Antibody Fv substitutions against Enterococcus DsrE

The target, the sulfur reduction protein DsrE from Enterococcus (possibly a single domain of it): MKVVFHVDEVEKWQEATRNIQNLLNLVQDAEIVLVANGSGVQSYQLEHAQKFISKYPNVSFHACKNALKAFLMENAVPEGVTVVSAGVLDLIQLQEAGFTYIKP

The starting Fv, with heavy-chain and light-chain variable domains: VH: EVQLVQSGAEVKKPGESLKISCKGSGYTSILYLIGWVRQMPGKGLEWMGFIEFLFLDTNYAPSFQGQVTISADKSISTAYLQWSSLKASDTAMYYCARRIQDILKYGFDSWGQGTLVTVSS VL: DIQMTQSPSSLSASVGDRVTITCRASQSVSNRLAWYQQKPGKAPKLLIYAATSLQSGVPSRFSGSGSGTDFTLTISSLQPEDFATYYCQQLRYFPWTFGQGTKVEIK

Structure prediction before any mutation:
């Protein structure tokens, strides 16, 4: 099972991560990517998010480069987060690779 | 301008409970955390724990886990530090400190004035 | 927990001296390092954040350098108001441990 979660608002982070936890409890080998763009990249500034990323090393966490620029975070990306050139392109390519799209 | 105002000094006996407060003002963002720091008489600074206000998530340093409770009331921008049963070894100065969730700024840029807690029989 | 070791634990200096305080982390903390000044009976005051960035309102005689495990706070020309205790703090891994402090005294 391949799933991509799209977080475009910081307020959605908690719901997205709860959904990831619930999915992994039901489908332990699910391949999961979280893609943040818009204000969603600000989620990576939360200590709550750093703990979650550390606890789930098998989940991929992506940040849109343009969104990072907009929030002055280009040099402040936490460990465990992969910067992608464009969040929209990343979402398209993941879906073409068979990832089911979930927006919480 | 961000300001953190702590509740006043406390004189307590062992076994009593206590809740001290840290009220913030001048915030323009909900993306911040308030931490608590202990300084025992004549000693350095010790990190106790923090609360992130967006989701009210708490984190404790291992030596303080189960020893204190950190909480907050978002509606009045106030964080709390609480003991259910004070010990004489809890005698210390307690500071609150704020960090905005801007990870380019790795540091605590606002500090409360401190709350002196004295626990003696 | 990451151990933060400051050197020296105390020093005596004269007004106008160049003062250097070092801080060593037990493992890499990248640039997640802050320096604070604390005077007796007062809350700590942030001087340097992100290892090298000067906090607003802090005199330019204060500077920070280093990354990874080895960090330095420098006061280029010590002033009478600079006699205090200085702390480093790492902010990479919780708990965000402090160094033991460096007391700077007048000679």
């Amino acid at each position: 099972m391949k799933v991509v979660f799209h977080v475009d608002e910081v307020e959605k982070w908690q719901e997205a991560t709860r959904n990831i936890q619930n999915l992994l409890n039901l489908v332990q080998d699910a391949e999961i990517v979280l893609v943040a763009n818009g204000s969603g990249v600000q989620s990576y500034q939360l200590e709550h998010a750093q703990k979650f990323i550390s606890k789930y090393p098998n989940v991929s966490f992506h940040a849109c480069k343009n969104a990072l620029k907009a929030f002055l975070m280009e040099n402040a990306v936490p460990e465990g987060v992969t910067v992608v050139s464009a969040g929209v392109l990343d979402l398209i390519q993941l879906q073409e690779a068979g990832f089911t799209y979930i927006k919480p | 301008e961000v300001q953190l105002v702590q509740s006043g000094a406390e004189v307590k006996k062992p076994g009593e409970s206590l809740k001290i407060s840290c009220k913030g003002s001048g915030y323009t963002s909900i993306l911040y955390l308030i931490g608590w720091v202990r300084q025992m008489p004549g000693k350095g600074l010790e990190w106790m724990g923090f609360i992130e206000f967006l989701f009210l998530d708490t984190n404790y340093a291992p030596s303080f886990q189960g020893q204190v409770t950190i909480s907050a009331d978002k509606s009045i921008s106030t964080a709390y530090l609480q003991w259910s049963s004070l010990k004489a070894s809890d005698t210390a100065m307690y500071y609150c400190a704020r960090r905005i969730q801007d990870i380019l700024k790795y540091g605590f840029d606002s500090w409360g004035q401190g709350t002196l807690v004295t626990v003696s029989s | 927990d990451i151990q933060m070791t400051q050197s020296p634990s105390s020093l005596s200096a004269s007004v106008g001296d160049r003062v250097t305080i070092t801080c060593r982390a037990s493992q890499s903390v990248s640039n997640r390092l802050a320096w604070y000044q604390q005077k007796p009976g007062k809350a700590p005051k942030l001087l340097i954040y992100a290892a090298t960035s000067l906090q607003s309102g802090v005199p330019s005689r204060f500077s920070g350098s280093g990354s990874g495990t080895d960090f330095t706070l420098t006061i280029s020309s010590l002033q009478p108001e600079d006699f205090a205790t200085y702390y480093c703090q790492q902010l990479r891994y919780f708990p965000w441990t402090f160094g033991q402090g460096t007391k700077v005294e007048i000679k």

The site is largely helical and centers on the target's stretch from Gln42 to Lys51, including the loop residues Gln45 and Leu46 and the neighboring Glu47 and His48. It also takes in target residues between Val10 and Gln14 and a loop from Asn75 to Pro78. The starting Fv meets it mainly through CDR-H2 and CDR-H3.

Residues are numbered sequentially along each chain, not by an antibody scheme. All structures and binding changes here come from computed predictions of each variant's interface, not from measurements. Each candidate is made from the current lead, initially the starting Fv, and compared with it.

The first candidate carries heavy-chain Q101L, which is predicted to impair binding severely. In the current lead, this CDR-H3 glutamine rests against target Leu46 and hydrogen bonds through its own backbone to target Gln45. Leucine could in principle do both, yet the variant has no reliable placement on the target. The position may need a polar side chain, although the contacts do not show why.

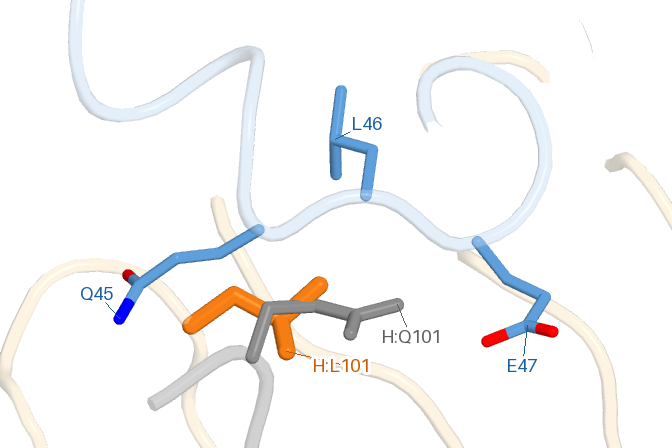
Heavy-chain Q101L beside target Gln45, Leu46 and Glu47, with the old side chain in gray, the new one in orange and target residues in blue. These views use one predicted model apiece and draw its polar contacts as dashes; some don't hold up in repeat predictions, and the text doesn't count them.

With heavy-chain L54N installed, the Fv is expected to be a far inferior binder. The original CDR-H2 leucine packs against target Leu46, and the variant cannot be positioned with confidence. Asparagine is similar in size but polar, so it probably makes a poor partner for that hydrophobic surface.

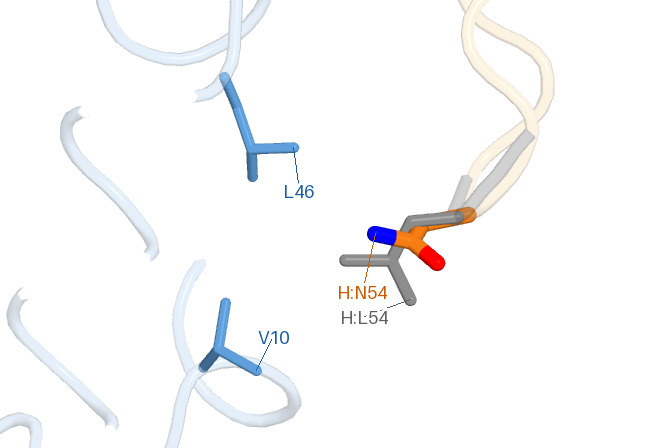
Heavy-chain L54N, overlaid on the earlier pose, near target Val10 and Leu46.

The heavy-chain E52V/Q101Y variant is modeled to bind much worse. Heavy-chain Glu52, in CDR-H2, lies against target Leu46 and Glu47 and hydrogen bonds to the backbone of target Glu47 and His48. A valine side chain cannot make those bonds, and tyrosine adds a bulky ring where heavy-chain Gln101 meets target Leu46. No dependable complex emerges, and either substitution could be responsible.

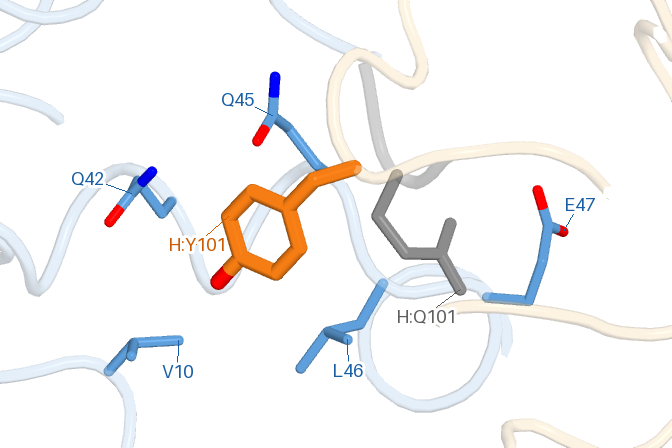
Heavy-chain Q101Y, overlaid on the earlier pose, with target Gln45, Leu46 and Glu47.

Heavy-chain R99K/L104Y is predicted to strongly disfavor complex formation. Both positions are in CDR-H3, where Arg99 forms a salt bridge with target Glu47 and Leu104 sits on target Ala76. Lysine keeps the charge but lacks arginine's broad guanidinium group, while tyrosine may be too large for its spot. The variant's orientation is uncertain, and the two effects cannot be separated.

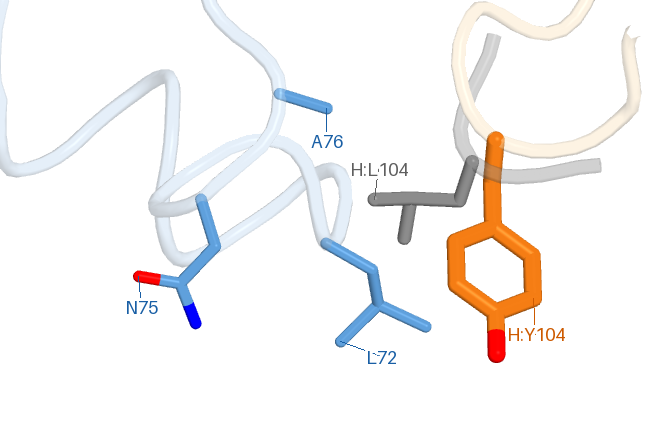
Heavy-chain L104Y near target Leu72, Asn75 and Ala76.

The next candidate combines heavy-chain D102S with light-chain W96H, and it appears in the model to impair binding. Heavy-chain Asp102 only grazes target Gln45, whereas light-chain Trp96, in CDR-L3, packs against target Glu47. Trading that large ring for a smaller, more polar one is the likelier cause, but this is an inference, since the pair is tested together and yields no trustworthy structure.

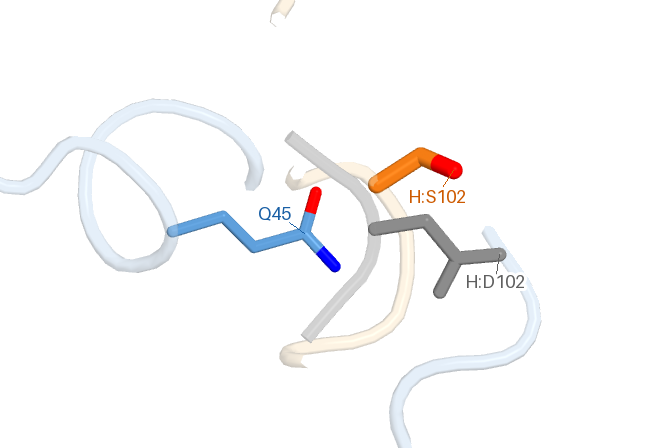
Heavy-chain D102S next to target Gln45.

With heavy-chain E52K/L104V in place, the Fv is predicted to be a much poorer binder. Lysine replaces the carboxylate that accepts hydrogen bonds from the target backbone at Glu47 and His48 with a group that can only donate them. Valine may fall short of target Ala76, which the leucine reaches. The model settles on no clear arrangement to distinguish these explanations.

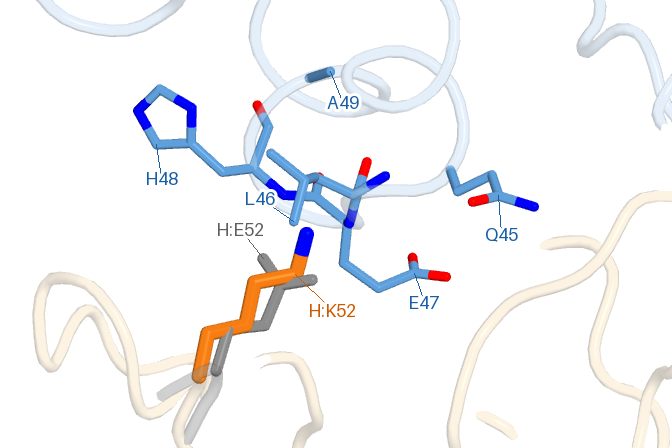
Heavy-chain E52K, overlaid on the earlier pose, beside target Leu46, Glu47 and His48.

The heavy-chain D102L variant is computed to bind about as well as the current lead. Where aspartate makes only glancing contact with target Gln45, leucine hydrogen bonds to it through its own backbone. The acidic side chain therefore seems dispensable, which adds to the suspicion that light-chain W96H caused the earlier loss. With no clear gain, D102L is not carried forward.

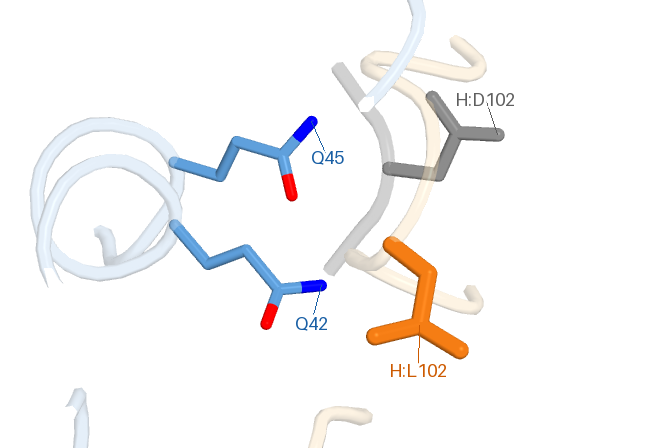
Heavy-chain D102L near target Gln42 and Gln45, with the earlier binder overlaid on the new pose.

Heavy-chain F55V/R99Y likely disfavors complex formation, and by a wide predicted margin. Heavy-chain Phe55, in CDR-H2, leans on target Gln14, and valine offers much less surface. Tyrosine cannot replace the salt bridge from heavy-chain Arg99 to target Glu47. Both losses are plausible, but the variant's binding mode is unresolved.

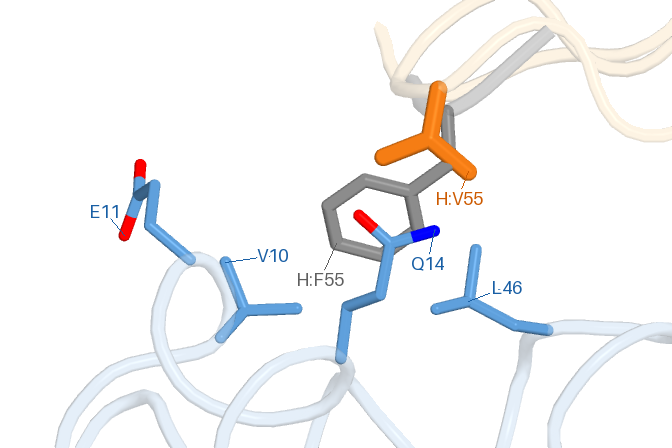
Heavy-chain F55V, overlaid on the earlier pose, with target Val10, Glu11, Gln14 and Leu46.

Modeled next is heavy-chain N59L with light-chain R32E, which appears to impair binding greatly. Heavy-chain Asn59, in CDR-H2, hydrogen bonds to target Lys51, as a leucine side chain cannot. Light-chain Arg32, in CDR-L1, just brushes target Val77, but reversing its charge could be unfavorable near a site with several glutamates. Without a credible structure, neither can be singled out.

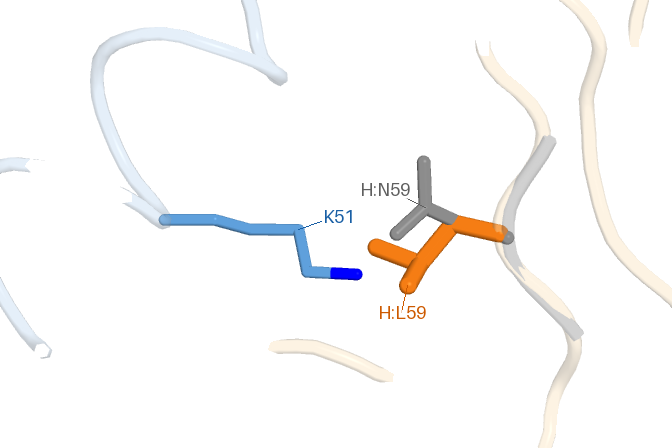
Heavy-chain N59L, overlaid on the earlier pose, near target Lys51.

With light-chain R92Y alone, the Fv is expected to prove a far weaker binder. This CDR-L3 arginine forms a salt bridge with target Glu79, at the edge of the site. Tyrosine removes the charge, and the model no longer places the Fv with any certainty, suggesting that this peripheral pairing helps orient the starting design.

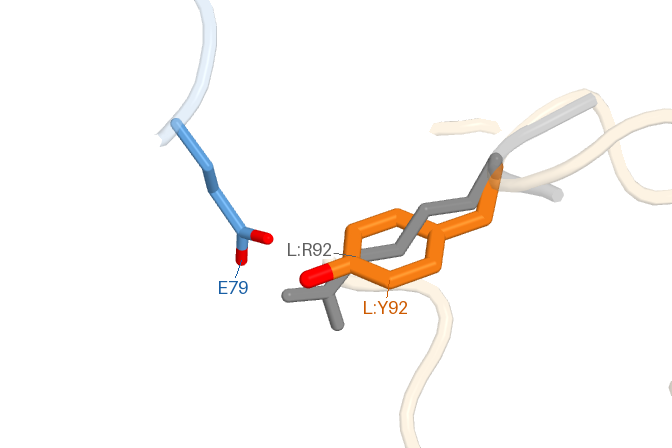
Light-chain R92Y, overlaid on the earlier pose, near target Glu79.

The heavy-chain L54I variant is predicted to bind the target better. Isoleucine keeps leucine's contact with target Leu46 and also reaches target Val10. Taken with the asparagine result, this suggests a hydrophobic patch where shape matters too, with the branch nearer the backbone giving a better fit. This candidate becomes the current lead.

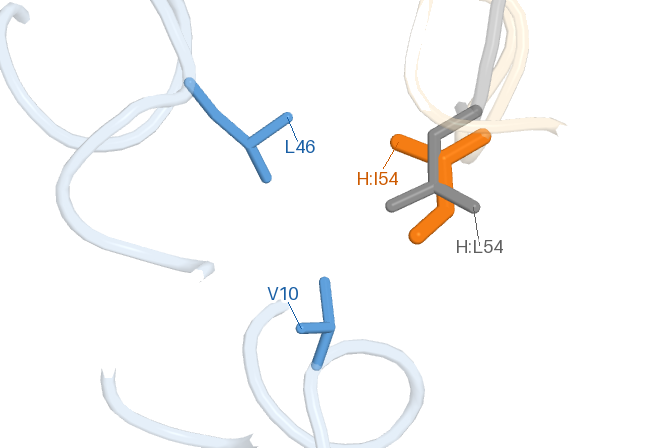
Heavy-chain L54I with target Val10 and Leu46.

Heavy-chain E52K/F55S is computed to disfavor complex formation sharply. In the current lead, heavy-chain Phe55 covers target Glu11, Trp13 and Gln14, a surface serine is too small to span. Lysine again removes the acceptor for the target backbone at Glu47 and His48. No convincing complex forms in the model. Every replacement of heavy-chain Glu52 so far has fared badly, though always alongside another substitution.

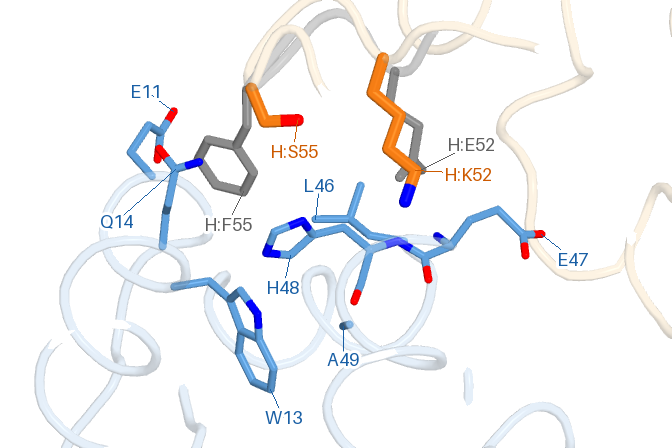
Heavy-chain E52K/F55S, overlaid on the earlier pose, with target Glu11, Trp13, Gln14, Glu47 and His48.

Heavy-chain Q101N/I103L is modeled next, and it appears to enhance binding. In the current lead, heavy-chain Gln101 only packs on target Leu46. The shorter asparagine keeps that contact, packs against target Gln45 and hydrogen bonds to its backbone. Nearby in CDR-H3, Ile103 touches target Gln45 and Ala76, and leucine extends this to target Val77 and Pro78.

A compact amide suited to the target's backbone would fit the poor results with leucine and tyrosine at heavy-chain position 101. Both new residues gain contacts, however, so neither can take sole credit. The pair joins L54I in the current lead.

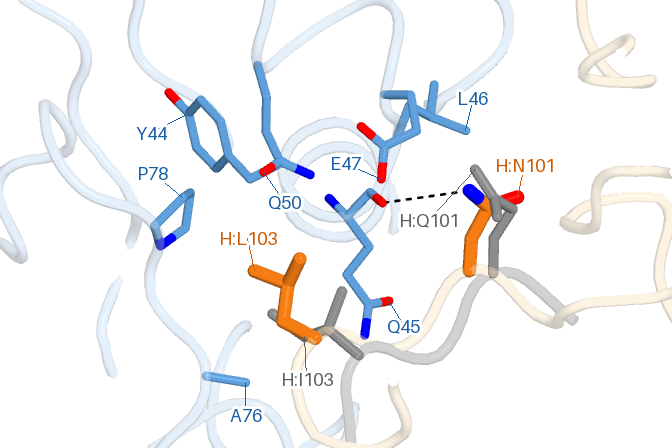
Heavy-chain Q101N/I103L with target Gln45, Leu46, Ala76 and Pro78.

With heavy-chain F55L/L104Y installed, the Fv is predicted to be a greatly inferior binder. Heavy-chain Phe55 now touches target Trp13, Gln14 and His48, and heavy-chain Leu104 lies against target Asn75 and Ala76. Leucine may be a poor stand-in for the flat aromatic ring, and tyrosine may crowd the target loop. The variant's geometry is too uncertain to tell which matters more.

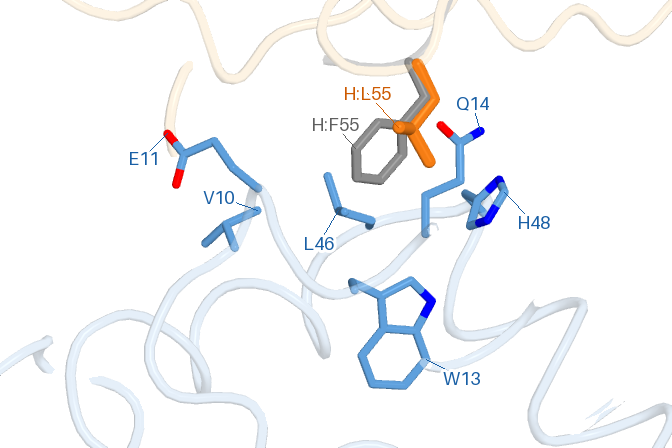
Heavy-chain F55L, overlaid on the earlier pose, near target Trp13, Gln14, Leu46 and His48.

The variant pairing heavy-chain D57Y with light-chain F94R is modeled to bind better. In CDR-H2, Asp57 touches target His48, while tyrosine lies against both His48 and Glu47. In CDR-L3, Phe94 merely packs on target Glu47, whereas arginine forms a salt bridge with it and hydrogen bonds to its backbone. Heavy-chain Phe55 also exchanges its contact with target His48 for one with Leu46.

Removing a negative charge and adding a positive one around a target glutamate plausibly helps, although the share of each substitution is unknown. Both are kept in the current lead.

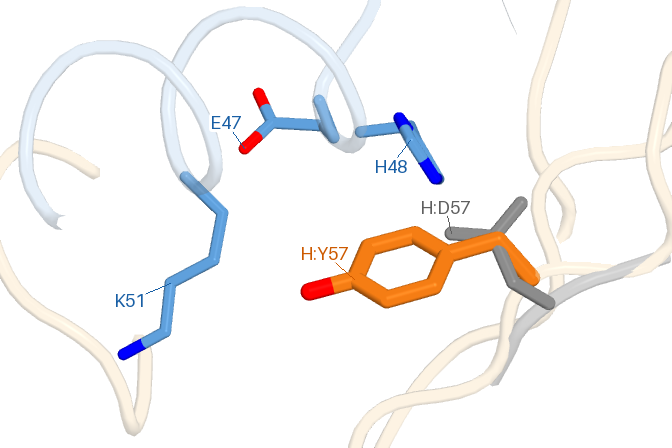
Heavy-chain D57Y with target Glu47, His48 and Lys51.

The best design overall carries heavy-chain L54I/D57Y/Q101N/I103L and light-chain F94R. It is predicted to bind far better than the starting Fv, with a confidently modeled interface.

Its sequence: VH: EVQLVQSGAEVKKPGESLKISCKGSGYTSILYLIGWVRQMPGKGLEWMGFIEFIFLYTNYAPSFQGQVTISADKSISTAYLQWSSLKASDTAMYYCARRINDLLKYGFDSWGQGTLVTVSS VL: DIQMTQSPSSLSASVGDRVTITCRASQSVSNRLAWYQQKPGKAPKLLIYAATSLQSGVPSRFSGSGSGTDFTLTISSLQPEDFATYYCQQLRYRPWTFGQGTKVEIK

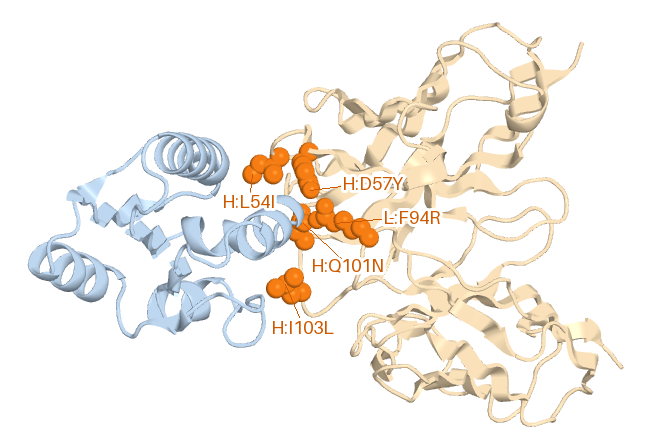
The whole final complex, with the target in pale blue, the Fv in pale orange and side chains that differ from the start as orange spheres.

The predictions favor a binder built around target Leu46 and Glu47. Glu47 pairs with arginines at heavy-chain 99 and light-chain 94, and is surrounded by the aromatic rings of heavy-chain Phe50 and Tyr57 and light-chain Trp96. The target's backbone calls for well-placed polar partners: heavy-chain Glu52 at Glu47 and His48, and a short amide, heavy-chain Asn101, at Gln45.

On either side, the predictions favor close-fitting hydrophobic groups. Heavy-chain Ile54 suits target Val10 and Leu46, heavy-chain Phe55 spans target Glu11, Trp13, Gln14 and Leu46, and heavy-chain Leu103 and Leu104 together cover the target loop from Ala76 to Pro78. Heavy-chain Leu31 on target Gln42 and a hydrogen bond from heavy-chain Tyr106 to target Gln50 complete the interface, while heavy-chain 102 accepts aspartate or leucine.

The clearest substitutions to avoid, each tested alone, are asparagine at heavy-chain 54, leucine at heavy-chain 101 and tyrosine at light-chain 92, although that last position's salt bridge is absent from the final model. On the weaker evidence of paired substitutions, the predictions also argue against replacing heavy-chain Glu52, Arg99 or Leu104, or shrinking the rings of heavy-chain Phe55 and light-chain Trp96.